# Designing a minibinder for a bacterial MJ1316 domain

The target is a bacterial MJ1316 RNA cyclic group end recognition domain-containing protein.

Target sequence: MIPIQDLFSKIRWDKEFGKGHFEIGYEDHWEEKIIRIAFKKIVFEEGNHFSFQIKLGGEMVTIPFHRIKEVYRDGGIIWQRSR

Starting binder: SEEDWAGFSEEEKALIREVAEIYRAEYGPYAPRAAAYMYFVFRMERGGRGLTAEAFDRYIERNRSDFEDVVEDVRLESQ

Modelled complex:
């Protein structure tokens, strides 16, 4: 399994691999559940290797990279944490 | 990376290293960088307040599964 940030870089910059509909599943500790959101909604902060942002309801929400538990391509899981 | 550490003050680096030593026996050489990642989130969630070694250690313990995920991320990044 590759590091999540390497997978994200591949989705963003590899033209052939990046074709498709990608989604991430991140853990929301307040709701204690996995929330799925389209990869295209992610806003990356240059130089920030700890977290990313997503726009929800007109606000930017900061999510740590380690809370990503799953990644999907066209509905099929392609990355998942052990356990 | 060294750039990740550059974003912390010297006081923060010392605190991170102090707490990481608690976990080094269990998680080995990945503990310091994993602790740095956990500290970023700890600081963010507390709004920059109450950033003591005791509070940070309790944060790691309460979020042990997140910490283990971060340790694995650091391990994979080092290969």
């Amino acid at each position: 399994m590759i590091p999540i940030q390497d997978l994200f870089s591949k989705i963003r910059w590899d033209k052939e691999f990046g074709k498709g509909h990608f989604e991430i599943g991140y853990e929301d500790h307040w709701e204690e559940k996995i929330i799925r959101i389209a990869f295209k909604k992610i806003v990356f902060e240059e130089g920030n290797h700890f977290s990313f942002q997503i726009k929800l309801g007109g606000e930017m929400v900061t999510i740590p990279f380690h809370r990503i538990k799953e990644v999907y391509r066209d509905g099929g899981i392609i990355w998942q944490r052990s356990r | 990376s060294e750039e990740d550490w550059a974003g912390f003050s010297e006081e923060e680096k010392a605190l991170i290293r102090e707490v990481a030593e608690i976990y080094r026996a269990e998680y080995g050489p990945y503990a310091p960088r994993a602790a740095a990642y956990m500290y970023f989130v700890f600081r963010m969630e507390r709004g920059g307040r109450g950033l003591t070694a005791e509070a940070f250690d309790r944060y790691i313990e309460r979020n042990r599964s997140d910490f283990e995920d971060v340790v694995e991320d650091v391990r994979l990044e080092s290969q």

All structures and binding outcomes here are computed predictions, with no measured affinities behind them.

## 1. What does E45I do to binding?

E45I is predicted to weaken binding sharply. In the starting design, E45 on the binder's helix 3 forms a salt bridge with the target's R67. Isoleucine has no charge to offer the arginine, which may be why the mutant cannot be placed reliably on the target.

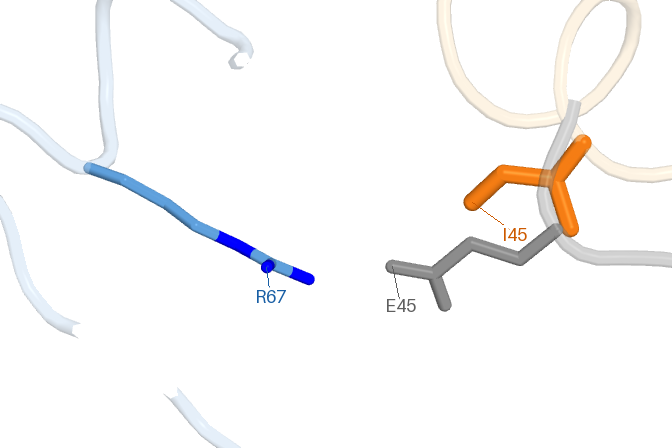
E45I beside target R67, with the old side chain gray, the new one orange and target residues blue. In every panel, a dashed line is a polar contact in that particular model; some don't hold up in repeat predictions, and the text doesn't count them.

## 2. How does D66E compare?

Predicted binding is about the same with D66E. On binder helix 5, the longer glutamate keeps the salt bridge to target R67, gains a hydrogen bond to target H66 and no longer crowds the negative E27. However, binder D69 loses its bridge to target R81, perhaps canceling the gains. The starting design stays.

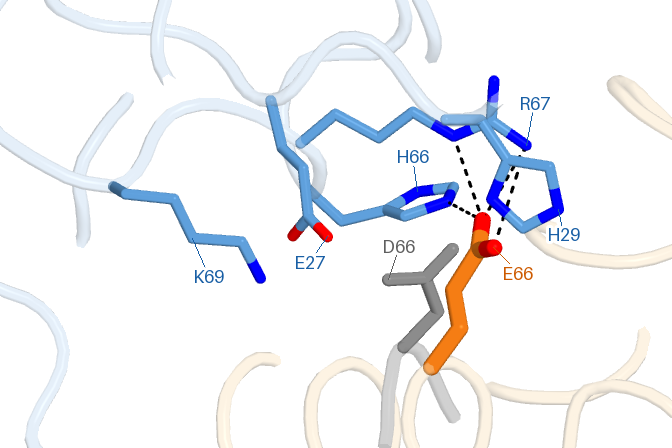
D66E among target E27, H29, H66, R67 and K69.

## 3. What comes of A36L/N63Y?

A36L/N63Y is expected to enhance affinity greatly. The binder's A36, on helix 3, only grazes target F50, and its loop residue N63 hardly reaches target H29. Leucine and tyrosine settle against those respective rings, probably burying more surface, though neither mutation can be credited alone. This mutant becomes the best design so far.

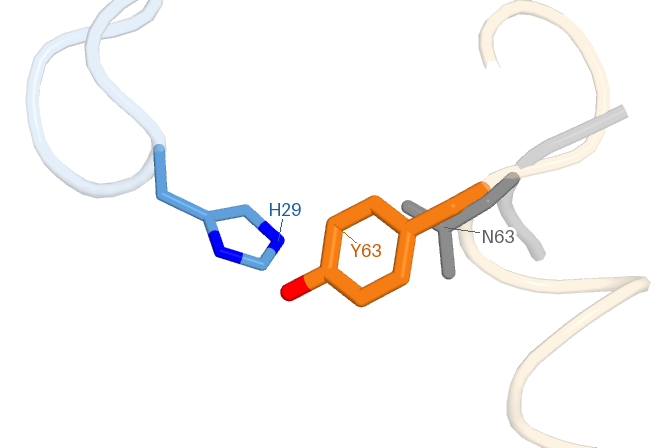
N63Y next to target H29.

## 4. Does the charge reversal E77R matter?

E77R is predicted to bind worse than the best design so far. Both glutamate and arginine lie against target P3 from binder helix 5, so the contacts do not explain the drop.

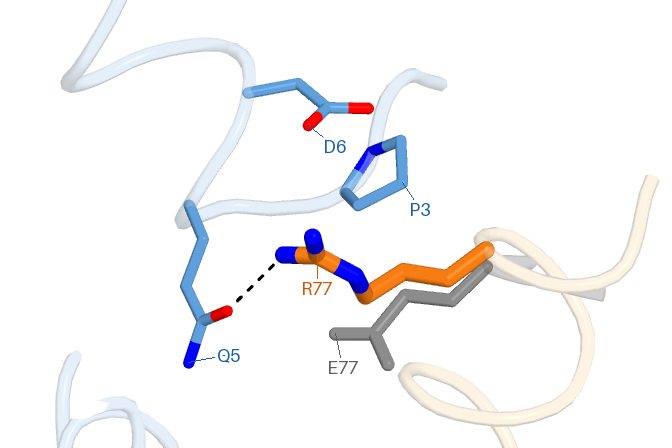
E77R with target P3, Q5 and D6.

## 5. What does F8Y change?

F8Y is computed to be unfavorable. This binder loop residue meets target F50 with either ring, and binder F40 even gains a contact with target S51. The added hydroxyl may be a poor fit for a nonpolar spot.

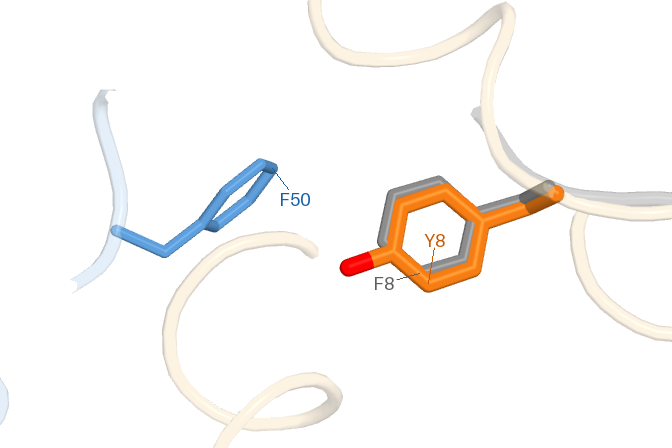
F8Y beside target F50.

## 6. How does D4S/Y37D fare?

D4S/Y37D leaves predicted binding essentially unchanged and is not kept. On binder helix 1, serine gives up D4's hydrogen bond to target H49 and only brushes F50. On helix 3, aspartate still touches F50 as Y37 did, while binder V41 picks up target H66. Either the original side chains add little, or the effects offset each other.

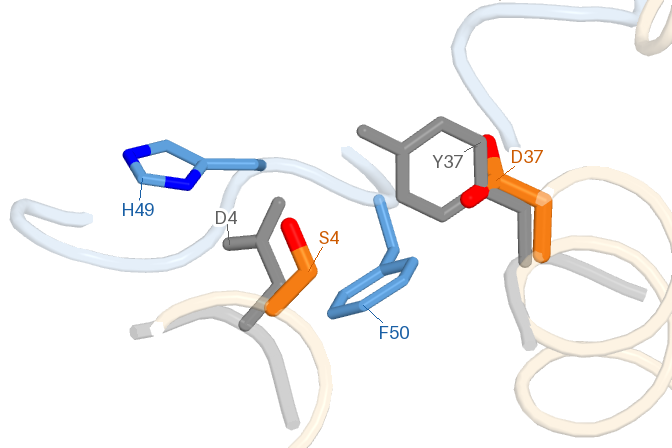
D4S/Y37D near target H49 and F50.

## 7. What is the effect of D4E?

Predicted binding is much weaker with D4E. Glutamate still rests against target H49 and F50, but the hydrogen bond to H49 is gone. That loss is an incomplete explanation, since the previous mutant also lacks the bond and holds level.

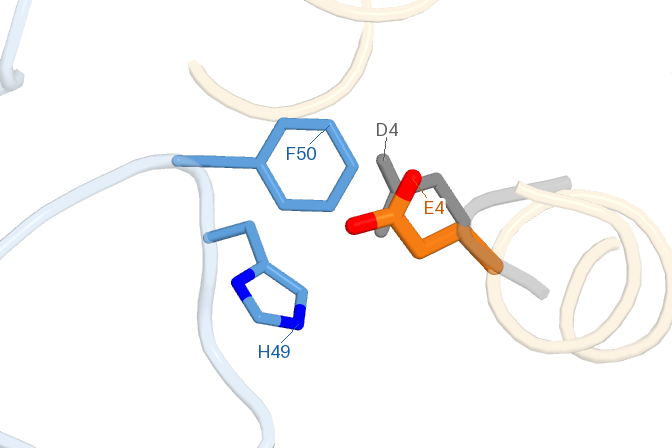
D4E alongside target H49 and F50.

## 8. What happens with D69K?

D69K is expected to reduce affinity severely. The binder's D69, on helix 5, forms salt bridges with the target's K69, R81 and R83. A lysine facing this positive cluster would presumably be repelled, and no dependable binding arrangement emerges.

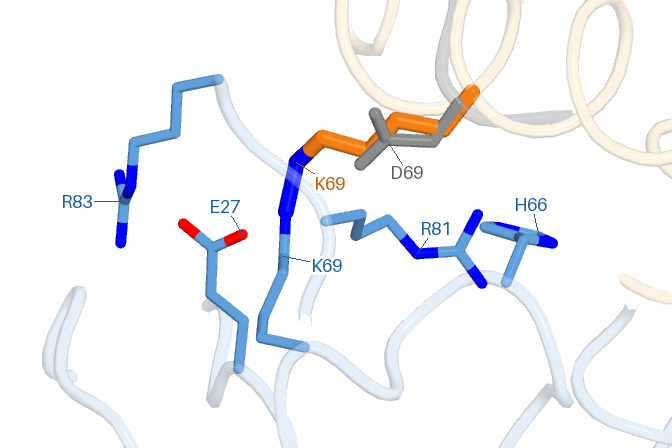
Binder mutation D69K with target E27, H66, K69, R81 and R83.

## 9. Where does D4W/L76N lead?

The D4W/L76N mutant is predicted to bind worse. Tryptophan contacts target H49 and F50 without aspartate's hydrogen bond. On binder helix 5, L76 sits against target P3, whereas the polar asparagine only skims M1 and P3. Either mutation could be responsible.

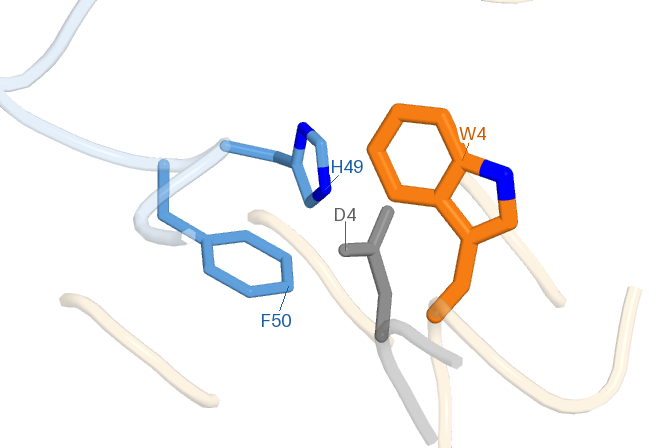
D4W beside target H49 and F50.

## 10. What about L76F?

L76F is predicted to weaken binding. Phenylalanine is hydrophobic like leucine, yet it makes only glancing contact with target M1 and P3, as asparagine did. Leucine's branched shape seems to suit the proline better.

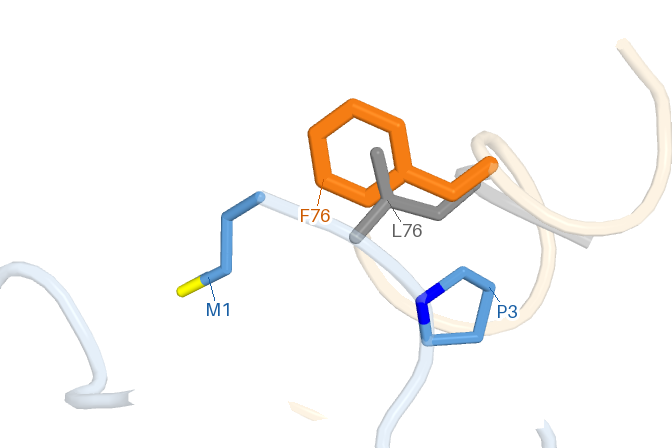
L76F near target M1 and P3.

## 11. How does E45R/E77Y turn out?

E45R/E77Y is computed to be strongly unfavorable. Binder Y77 keeps the contact with target P3 and adds a hydrogen bond to Q5, but binder R45 replaces the salt bridge to target R67 with a close pairing of positive charges. Given the E45I result, position 45 is the likelier cause, although this pair does not isolate it.

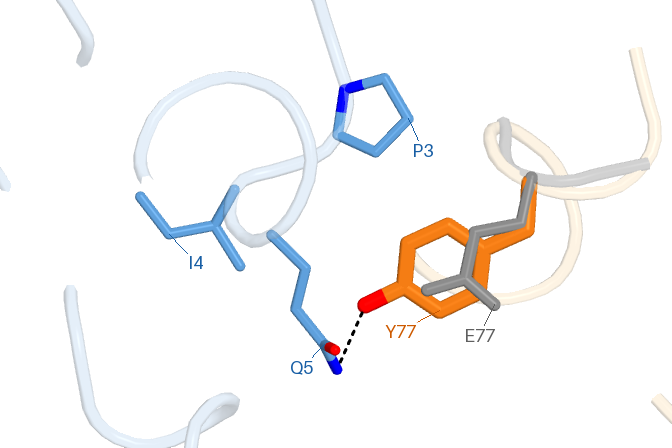
E77Y with target P3, I4 and Q5.

## 12. What difference does V41L make?

With V41L, predicted binding is far weaker. V41, on binder helix 3, nestles against target P64, while the leucine version yields no trustworthy complex. The site may be too tight for a longer side chain.

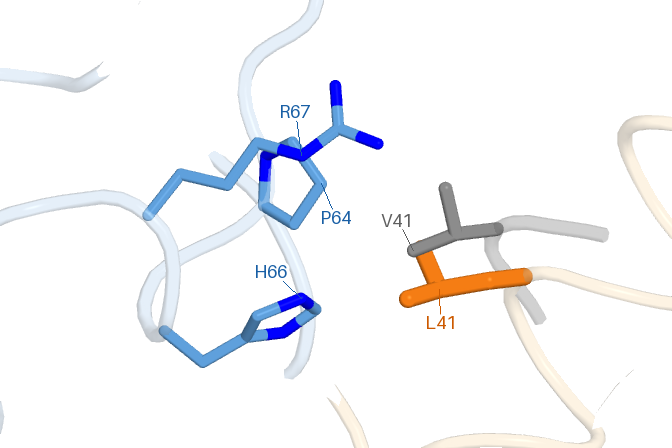
V41L among target P64, H66 and R67.

## 13. What follows from F8M?

F8M is predicted to bind much worse. The flexible methionine keeps no stable contact where phenylalanine met target F50, and binder D4 loses its hydrogen bond to H49. Binder Y37 gains hydrogen bonds to target H66 and the F50 backbone, apparently without compensating. Together with F8Y, this suggests a preference for a plain aromatic ring.

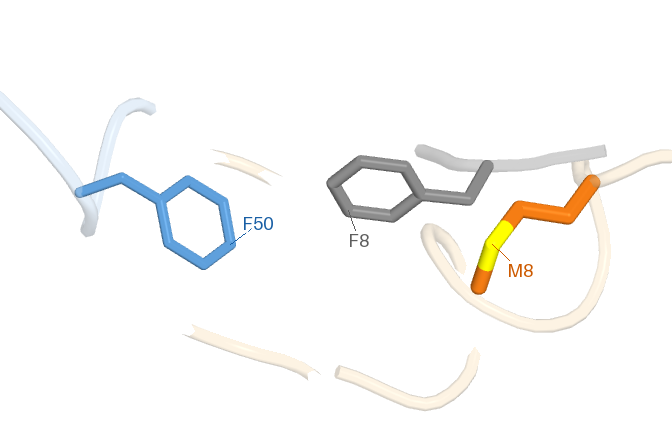
F8M next to target F50.

## 14. How does Y37R affect binding?

Y37R is predicted to strengthen binding, making this the best design so far. Arginine lies against target F50, as tyrosine and aspartate did. Its positive end could interact favorably with the aromatic ring, but the contacts themselves show no clear reason for the gain.

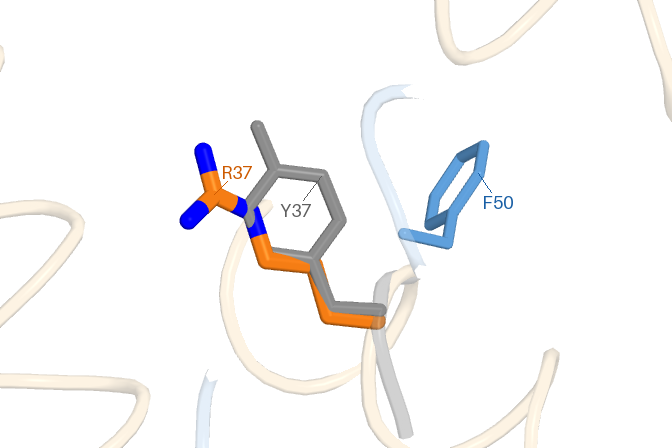
Y37R beside target F50.

## 15. What does V70A bring?

V70A is expected to enhance affinity further and is carried forward. Alanine, on binder helix 5, preserves valine's contact with target H66. The smaller side chain may give the histidine more room, and alanine generally suits helices better than valine does.

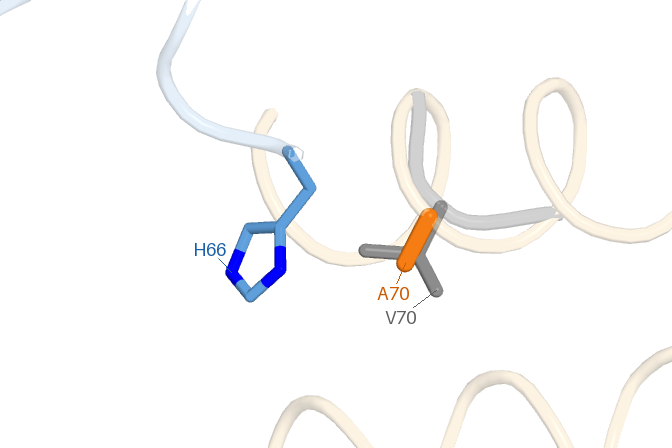
V70A next to target H66.

## 16. What does D4E do in this background?

This time D4E is computed to be roughly neutral, and aspartate stays. Glutamate again touches target H49 and F50 without the hydrogen bond. The contacts do not reveal why the earlier penalty disappears, but the effect seems to depend on the rest of the binder, which now carries Y37R/V70A.

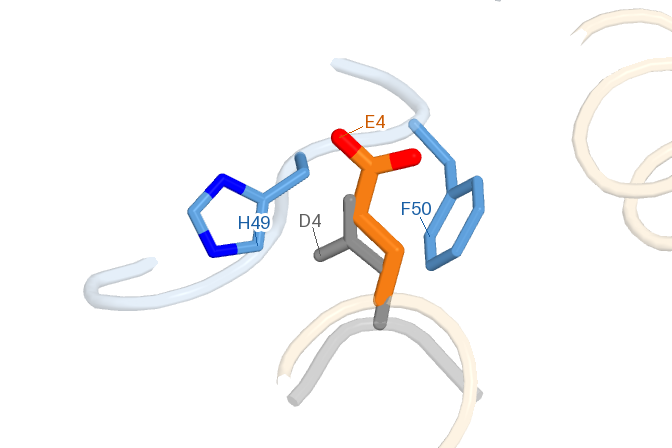
D4E with target H49 and F50.

## 17. What is the result of Y63S/A70Y?

Y63S/A70Y is expected to reduce affinity steeply, and its position on the target becomes uncertain. Serine removes the ring that lay against target H29, while tyrosine adds bulk where alanine met target H66. Both run counter to earlier gains, and either could be the cause.

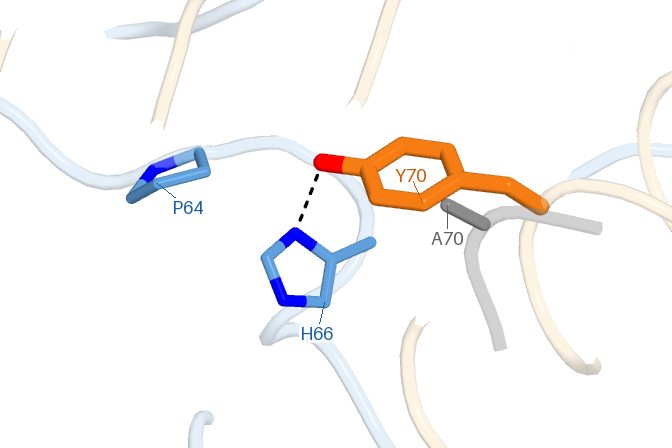
A70Y near target P64 and H66.

## 18. How does F40I/D69E perform?

F40I/D69E is predicted to weaken binding greatly, leaving no well-defined complex. Binder F40, on helix 3, had its ring against target F50, and binder D69 bridged to target K69 and R81. Isoleucine drops the ring and glutamate moves the charge outward, but their effects cannot be separated.

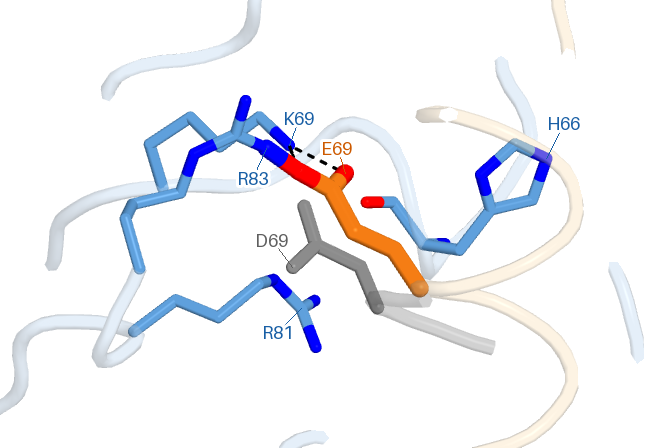
Binder mutation D69E with target H66, K69, R81 and R83.

## What does this target want from a binder?

The best design overall carries A36L/Y37R/N63Y/V70A. It has a confidently modelled interface and is predicted to bind far better than the start.

Final binder: SEEDWAGFSEEEKALIREVAEIYRAEYGPYAPRAALRMYFVFRMERGGRGLTAEAFDRYIERYRSDFEDAVEDVRLESQ

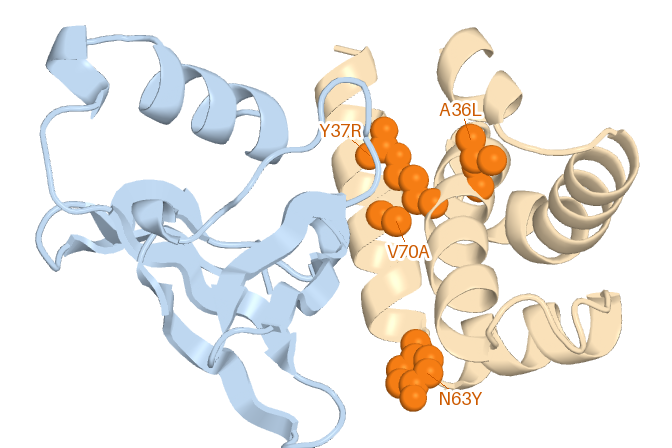
The final complex, with the target pale blue, the binder pale orange and side chains that differ from the start as orange spheres.

The predictions favor surrounding target F50 with binder F8, L36, R37 and F40, with phenylalanine preferred over tyrosine or methionine at position 8. Nearby, binder D4 hydrogen-bonds to target H49, though its importance varies with context.

They also favor acids facing the target's positive residues: binder E45 and either acid at position 66 against R67, and binder D69 against K69 and R81. Binder E68 and D73 add untested salt bridges to target R83 and R81, respectively.

Elsewhere, fit appears to matter most: compact V41 against target P64, small A70 against H66, aromatic Y63 against H29, and L76 with E77 against P3. The support for L36 and Y63 comes from testing them together.

The predictions argue against removing or reversing the charge at binder positions 45 and 69, adding bulk at 41, 70 or 76, and placing arginine at 77.